Designing a minibinder for a universal stress protein

A phenylalanine in a loop near the end of the target chain marks this binding site, with an isoleucine, two glutamates and an arginine nearby. The target is a universal stress protein from Actinomycetes, possibly just one domain of it, and the binder is a helical miniprotein of 63 residues. All structures and effects described here come from computation, and none was measured in an experiment.

Target sequence: MTIVGVDTGSRSLREADHLIHDLVDRLRLPVVACTHLIRGARPHVAVSLEFDGPWSELVDFTAGVAVGADRSGPPDLSAAAVEALAQHRVSGRAVVFPGSGGLTGGVRVGDVLARSPITRFQVIGGPDQPGPDDVLDTRDHLRPEWQAGELVLAVTPAGPGRYAPFEVPNPTPCCADHD

Starting binder: MSKKELVDKLQETLNEMEEDVIKGKPPDIKKFKELLKEIEGIDPSVFKYFEQKLKKIEEFINN

Co-folded model of the target and the binder:
């Protein structure tokens, strides 16, 4: 198992998500990939990736890359890559994870738990926990978060036996239409 | 303001604050805290969720 930090100085979560998809496409392996907010004089977003396989496809000397004790690229970017590496599975939003490609449209809660690393739902705005036959309306955008080694998806009730992700990264036409 | 409208406003304001901190701009924490006060007595799970998010934003900009 290899864990790699990568930093290209992304200025938005959307740019960092795009970077993740590009890197995952290069690897062509099952990946856990997360975004991490980086503090400093120039705040930005770095990423971390975990996979079983060679990491040579990720080496890019214009980007900061960190693997174990190895560092490459511009010093500021490689330092942020080290921070992202250290935060992997500790914090951050998971963008790609095993099973994430199949979590589109409406899916059974039981299938989410069986087919992905998501182990817990944080229910916002309701007293009940999702049962295995309840439906998650993924809205094709799931960003569960790492909380101390546990991958947690915040959800809200969306009708009888139905839930939707609570977080929306930007206003969507659905949310905007009702405000 | 209805509960739904208040939650939507909290989400929108949180998204704006996250974008602001990533771009090195001061987030409007005062606006967010005012919205938190409104939801506090209405729904404790919503309050707790957004309070946790605010703490992360404050830690990010203060350290």
């Amino acid at each position: 198992m290899t864990i790699v930090g990568v930093d290209t100085g992304s200025r938005s979560l959307r740019e960092a998500d795009h970077l993740i998809h590009d890197l995952v496409d290069r690897l062509r392996l099952p990946v856990v990939a997360c975004t991490h907010l980086i503090r400093g004089a120039r705040p930005h977003v770095a990423v971390s990736l975990e996979f079983d396989g060679p990491w040579s496809e990720l080496v890019d000397f214009t980007a900061g890359v960190a693997v174990g004790a190895d560092r490459s690229g511009p010093p500021d970017l490689s330092a942020a890559a080290v921070e992202a590496l250290a935060q992997h599975r500790v914090s951050g939003r998971a963008v790609v994870f095993p099973g994430s490609g199949g979590l589109t449209g409406g899916v059974r809660v039981g299938d989410v738990l069986a087919r992905s690393p998501i182990t817990r739902f944080q229910v916002i705005g309701g007293p009940d926990q999702p049962g295995p036959d309840d439906v998650l309306d993924t809205r094709d955008h799931l960003r569960p978060e790492w909380q101390a080694g546990e991958l947690v998806l915040a959800v809200t009730p969306a009708g009888p036996g139905r839930y939707a992700p609570f977080e929306v990264p930007n206003p969507t036409p659905c949310c905007a239409d009702h405000d | 303001m209805s509960k739904k409208e208040l939650v939507d406003k909290l989400q929108e304001t949180l998204n704006e604050m996250e974008e602001d901190v990533i771009k090195g701009k001061p987030p409007d924490i005062k606006k967010f805290k005012e919205l938190l006060k409104e939801i506090e007595g209405i729904d404790p799970s919503v309050f707790k969720y957004f309070e946790q998010k605010l703490k992360k934003i404050e830690e990010f900009i203060n350290n």

The binder meets the target mainly through its first and third helices. Each variant carries a few substitutions, always in the binder, and is compared with the template, the best design up to that point.

What happens with Val21→Ile + Phe60→Tyr? Val21 grazes the target's Pro43, while Phe60 rests against the target's Leu37, Ile38, Arg39 and Pro43. The variant scores below the template, and its position on the target becomes uncertain. Both substitutions add bulk near the same proline, so crowding is possible, though either could be responsible.

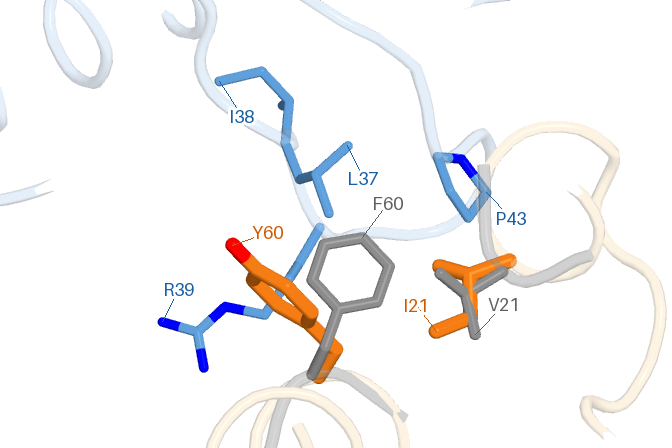
Val21→Ile and Phe60→Tyr beside target Leu37, Ile38, Arg39 and Pro43, with old side chains in gray, new ones in orange and target residues in blue. These views use one predicted model apiece and draw its polar contacts as dashes; the text follows the consensus of the predictions, so the two can differ.

How does Leu14→Tyr + Glu59→Asp compare? Leu14 has no lasting contact with the target, and Glu59 only brushes its Arg39. The modelled interaction gets stronger, and both substitutions enter the template. Tyr14 still has no steady partner, while the backbone of Asp59 forms a hydrogen bond with Arg39. The end of the third helix may sit a little differently, but the contacts do not establish which substitution helps.

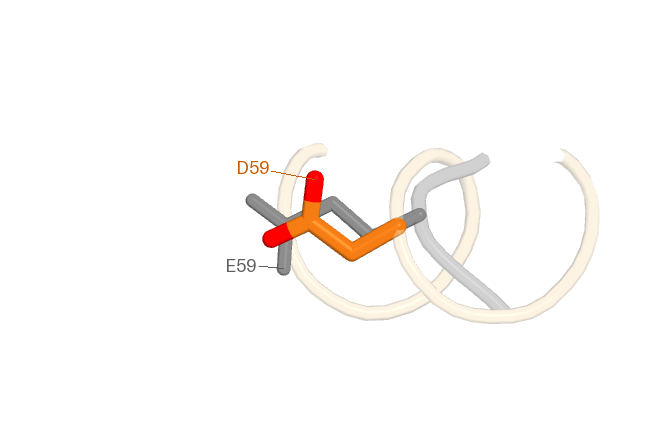
Glu59→Asp, with no target residue near enough to be drawn.

What about Val7→Tyr + Tyr49→Ala + Asn62→Phe? Val7 touches the target's Phe166, Tyr49 lies against its Ile124, Ala154 and Phe166, and Asn62 has no regular partner. This combination is expected to hurt badly, and no reliable complex emerges. Alanine cannot cover the surface that a tyrosine ring does, which is a plausible cause, although the larger residue at position 7 could also interfere.

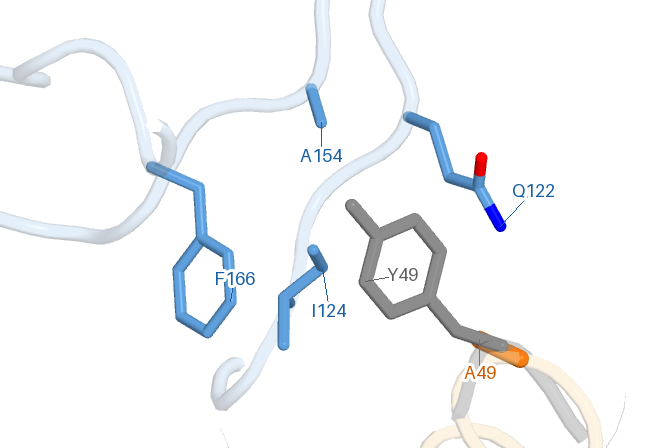
Tyr49→Ala, overlaid on the template's pose, with target Gln122, Ile124, Ala154 and Phe166.

What follows from Glu18→Asp + Glu19→Leu + Asn62→His? Glu18 touches the target's Leu13 and forms a salt bridge with its Arg93. Glu19 skims the target's Thr172, and Asn62 remains unengaged. The variant falls far below the template, with no dependable binding arrangement. Aspartate keeps the negative charge but is one carbon shorter, so it may struggle to reach the arginine. The other two substitutions could contribute as well.

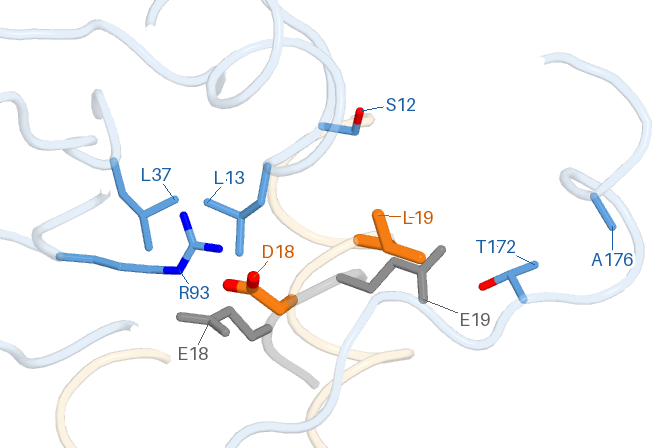
Glu18→Asp and Glu19→Leu near target Leu13, Leu37, Arg93 and Thr172.

Where does Gln11→Lys + Lys53→Phe + Asn62→Ser lead? Gln11 lightly touches the target's Phe166, Glu167 and Val168. Lys53 forms a salt bridge with the target's Glu145, close to the like charge of Arg93, and Asn62 has no steady contact. The modelled interaction gets much weaker, and the binder cannot be placed with confidence. Phenylalanine cannot pair with a glutamate, and lysine brings a charge to a partly nonpolar loop. Either could be costly.

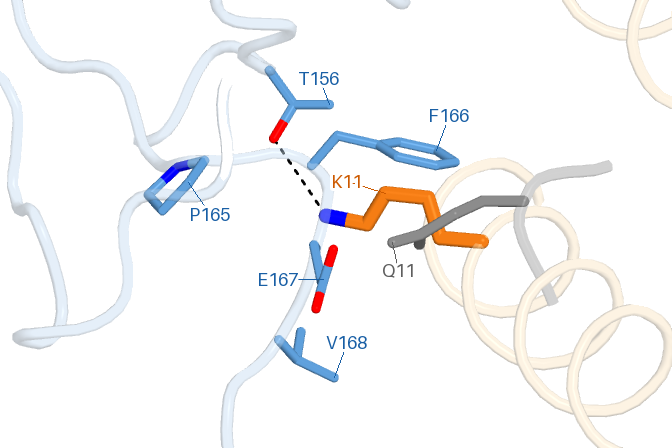
Gln11→Lys beside target Pro165, Phe166, Glu167 and Val168.

What does Glu12→Tyr + Val21→Ala + Asp43→Asn do? Glu12 has no stable target contact, Val21 grazes the target's Leu37 and Pro43, and the binder's Asp43 just reaches the target's Gly125. The combination is expected to help, and all three substitutions are carried forward. Tyr12 now lies against the target's Pro171, while Ala21 and Asn43 make only light contact with Pro43 and Gly125, respectively. Aromatic rings often pair well with proline, making Tyr12 an appealing explanation, though it is not tested alone.

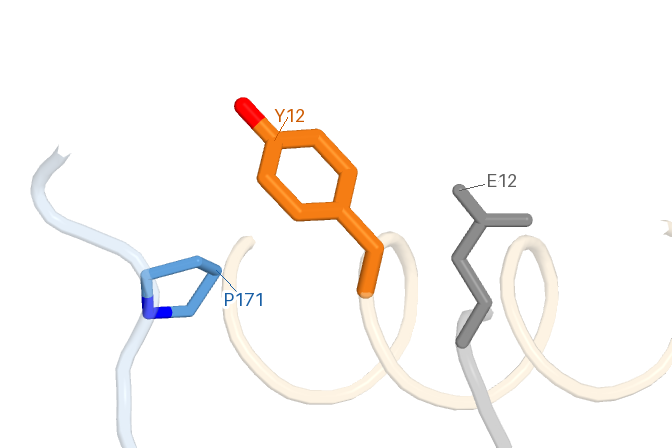
Glu12→Tyr next to target Pro171.

How does the new template respond to Gly24→Phe + Asn43→Gln + Lys53→Arg? Gly24 and Asn43 sit in binder loops, brushing the target's Pro43 and Gly125, respectively, and Lys53 pairs with its Glu145. The variant scores far below the template. Yet Phe24 settles against Pro43, Gln43 still skims Gly125, and Arg53 keeps the salt bridge, so the contacts do not explain the loss. Glycine can adopt backbone angles that other residues resist, and replacing it may strain the loop.

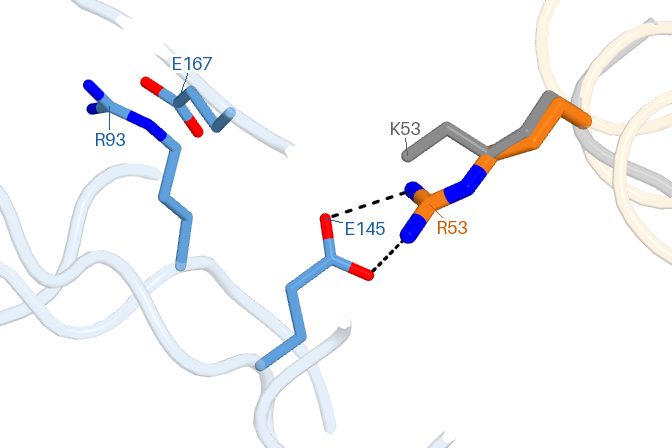
Lys53→Arg among target Arg93, Glu145 and Glu167.

What is the effect of Phe60→Trp + Asn63→Gly? Phe60 covers the target's Leu37, Ile38, Arg39 and Pro43, and the terminal Asn63 lightly touches Arg39. The modelled interaction gets much weaker. Trp60 keeps those neighbors and adds a hydrogen bond to the backbone of Ile38, while Gly63 still brushes Arg39. The larger ring may fit awkwardly, or glycine may loosen the end of the helix. An added hydrogen bond does not guarantee a better design.

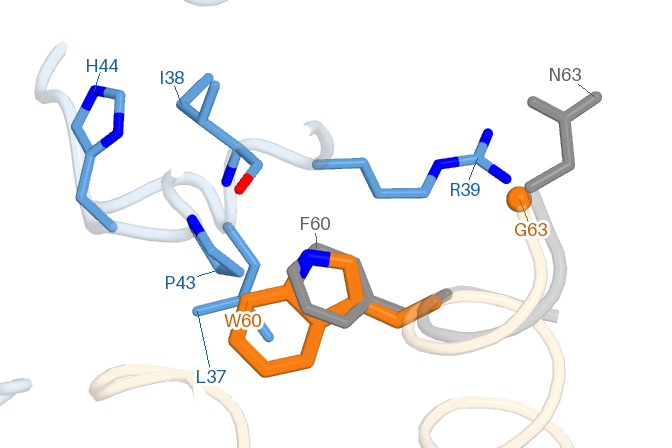
Phe60→Trp and Asn63→Gly with target Leu37, Ile38, Arg39, Pro43 and His44.

What comes of Glu19→Phe + Tyr49→Leu? Glu19 has a glancing contact with the target's Asn170, and Tyr49 spans its Ile124, Ala154 and Phe166. This pair is expected to hurt a great deal, and it leaves the binding arrangement unresolved. Leucine is hydrophobic but lacks tyrosine's reach, flat face and hydroxyl, so it may fill this spot poorly. The new ring at position 19 is another possible cause.

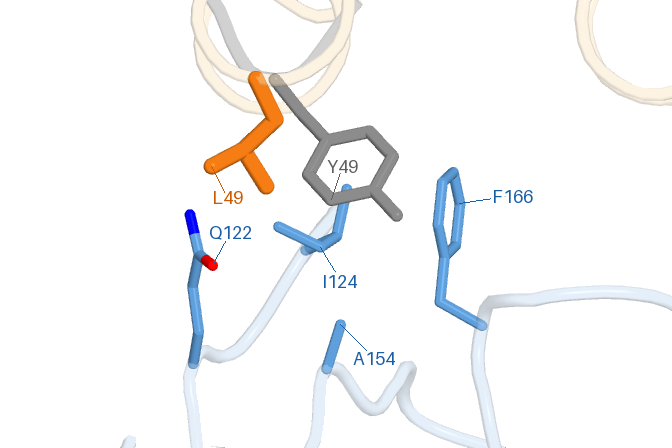
Tyr49→Leu, superimposed on the template's pose, with target Gln122, Ile124, Ala154 and Phe166.

And Lys23→Gln + Tyr49→Met? The backbone of Lys23 forms a hydrogen bond with the target's Arg11, and Tyr49 occupies the same spot between Ile124, Ala154 and Phe166. The variant lands far below the template, without a trustworthy placement. Glutamine could in principle make the same backbone bond, which directs suspicion toward position 49. Alanine, leucine and methionine there all accompany large losses, suggesting that tyrosine matters, though each comes with other substitutions.

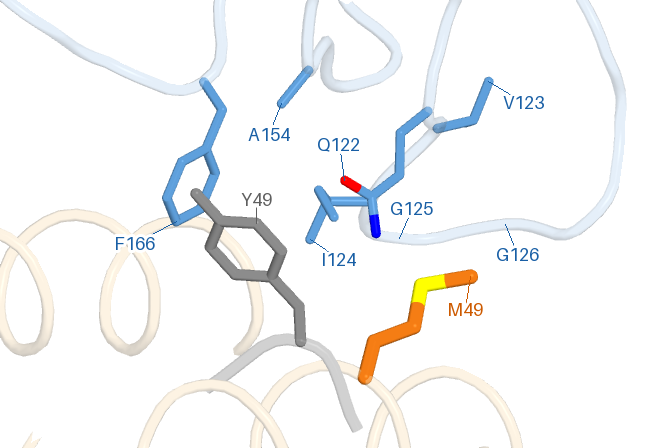
Tyr49→Met near target Gln122, Ile124, Gly125, Ala154 and Phe166.

How does Tyr12→Val + Glu18→Ile + Phe60→Gln fare? Tyr12 rests on the target's Pro171, Glu18 pairs with its Arg93, and Phe60 lies over the patch around its Leu37. The modelled interaction weakens sharply, and no convincing complex forms. Two aromatic rings and a salt-bridging charge disappear together, so there are several likely causes and no way to separate them.

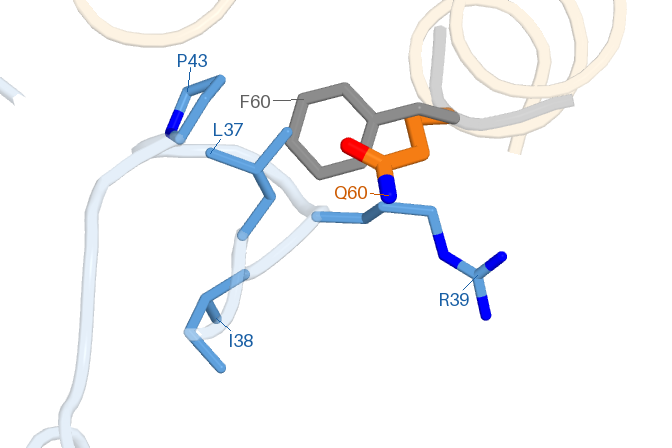
Phe60→Gln beside target Leu37, Ile38, Arg39 and Pro43.

What should we expect from Gln11→Tyr + Lys23→Tyr? The binder's Gln11 now leans on the target's Val168, and Lys23 has its backbone hydrogen bond to the target's Arg11. The variant scores far below the template, and its docking is uncertain. A rigid ring may be too bulky where position 11 meets the target loop, but the effect of Tyr23 is unknown.

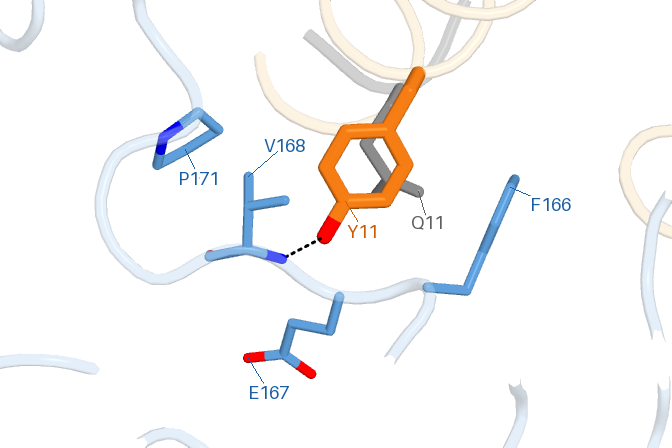
Gln11→Tyr with target Phe166, Glu167, Val168 and Pro171.

What changes with Asn15→Asp + Lys53→Arg? Asn15 touches the target's Pro171 and forms a hydrogen bond with the backbone of its Val168, while Lys53 pairs with its Glu145. The pair is expected to hurt. Asp15 stays against Pro171 but loses the hydrogen bond, and Arg53 retains the salt bridge. Elsewhere, Tyr12 gains contact with the target's Pro173 and Tyr49 with its Gln122. Aspartate lacks asparagine's side-chain hydrogen donor, which may explain the lost bond. However, Arg53 has now appeared in two lower-scoring variants and may share the blame.

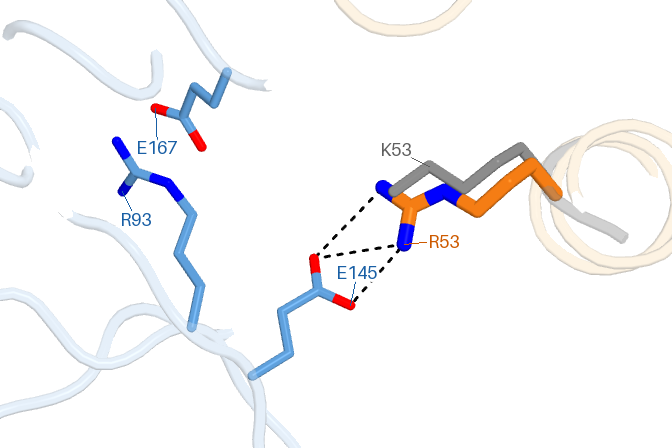
Lys53→Arg with target Arg93, Glu145 and Glu167.

What happens with Ala21→Arg + Phe60→Ile? Ala21 just reaches the target's Pro43, which Phe60 also touches along with Leu37, Ile38 and Arg39. The modelled interaction gets far weaker, and the binder finds no reliable position. A long, positive side chain may be unwelcome near this patch and its arginine, and isoleucine may not cover it as phenylalanine does.

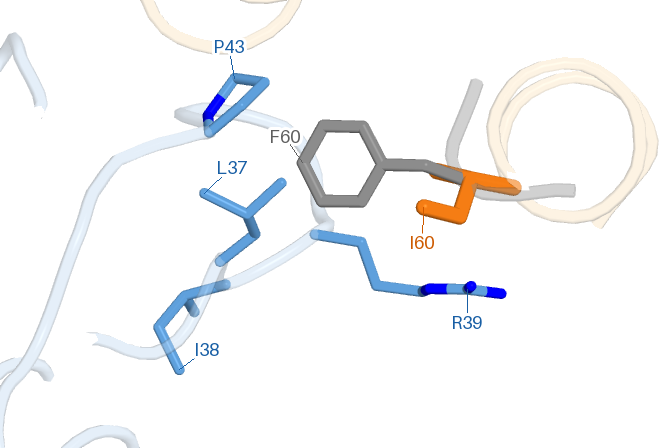
Phe60→Ile, overlaid on the template's pose, with target Leu37, Ile38, Arg39 and Pro43.

How about Gln11→Leu + Phe50→Leu? Gln11 lies against the target's Val168, and Phe50 against its Phe166. This variant scores above the template and replaces it. Leu11 contacts the target's Phe166 and Pro171, and Leu50 keeps the contact with Phe166. The binder's Val46 now reaches Phe166 too, and Tyr49 gains Gln122, although the backbone bond from Lys23 to the target's Arg11 is lost. The leucines probably allow a snugger nonpolar fit around Phe166, but their individual contributions are unknown.

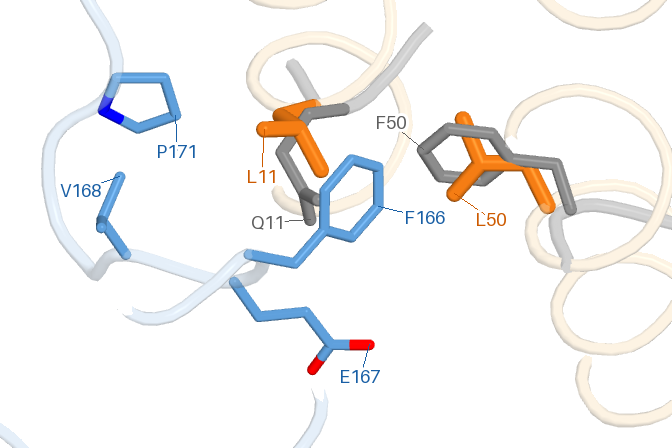
Gln11→Leu and Phe50→Leu around target Phe166, Glu167, Val168 and Pro171.

What does Leu11→Ile + Glu18→Asp do? Leu11 touches the target's Phe166 and Pro171, and Glu18 forms the salt bridge with its Arg93. The pair is expected to hurt severely, and the placement becomes unreliable. Isoleucine branches closer to the backbone than leucine and may fit less well, while Asp18 again shortens the reach toward the arginine. Chemically conservative substitutions can still change the geometry considerably.

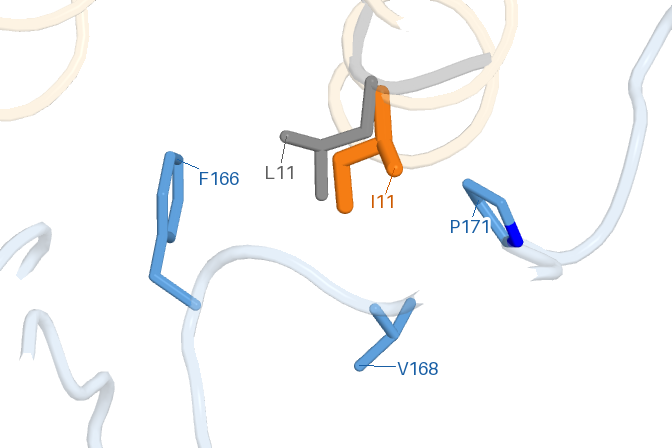
Leu11→Ile, superimposed on the template's pose, with target Phe166, Val168 and Pro171.

The best design overall carries Gln11→Leu + Glu12→Tyr + Leu14→Tyr + Val21→Ala + Asp43→Asn + Phe50→Leu + Glu59→Asp. It scores far above the starting binder, and its interface is predicted with confidence.

Final binder: MSKKELVDKLLYTYNEMEEDAIKGKPPDIKKFKELLKEIEGINPSVFKYLEQKLKKIEDFINN

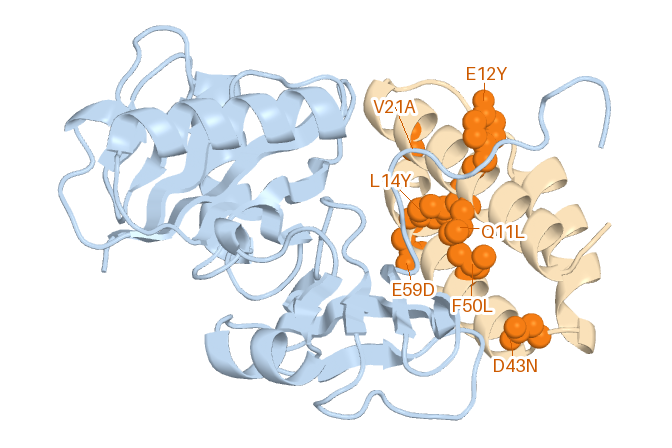
The whole final complex, with the target in pale blue, the binder in pale orange and side chains that differ from the start as orange spheres.

For this target, the predictions favor surrounding Phe166 with moderately sized nonpolar side chains, here the binder's Val7, Leu11, Val46 and Leu50. They also favor tyrosine at position 49, which spans the target's Gln122, Ile124, Ala154 and Phe166 and forms a hydrogen bond with Glu167. Tyr12 adds a ring against the target's Pro171. A second nonpolar patch, around the target's Leu37, takes phenylalanine at position 60, with a small residue at 21 and with Ile22, which is never varied, reaching Leu13 and Val45.

The favored polar contacts need the right length and hydrogen-bonding groups: Glu18 for the target's Arg93, Lys53 for its Glu145 and Glu167, and Asn15 for the backbone of its Val168. The models argue against replacing Tyr49 or Phe60, shortening or neutralizing Glu18, exchanging Lys53 or Asn15, and adding bulk at positions 21 and 24. Because every variant combines substitutions, these preferences are inferences, best supported where several different replacements point the same way.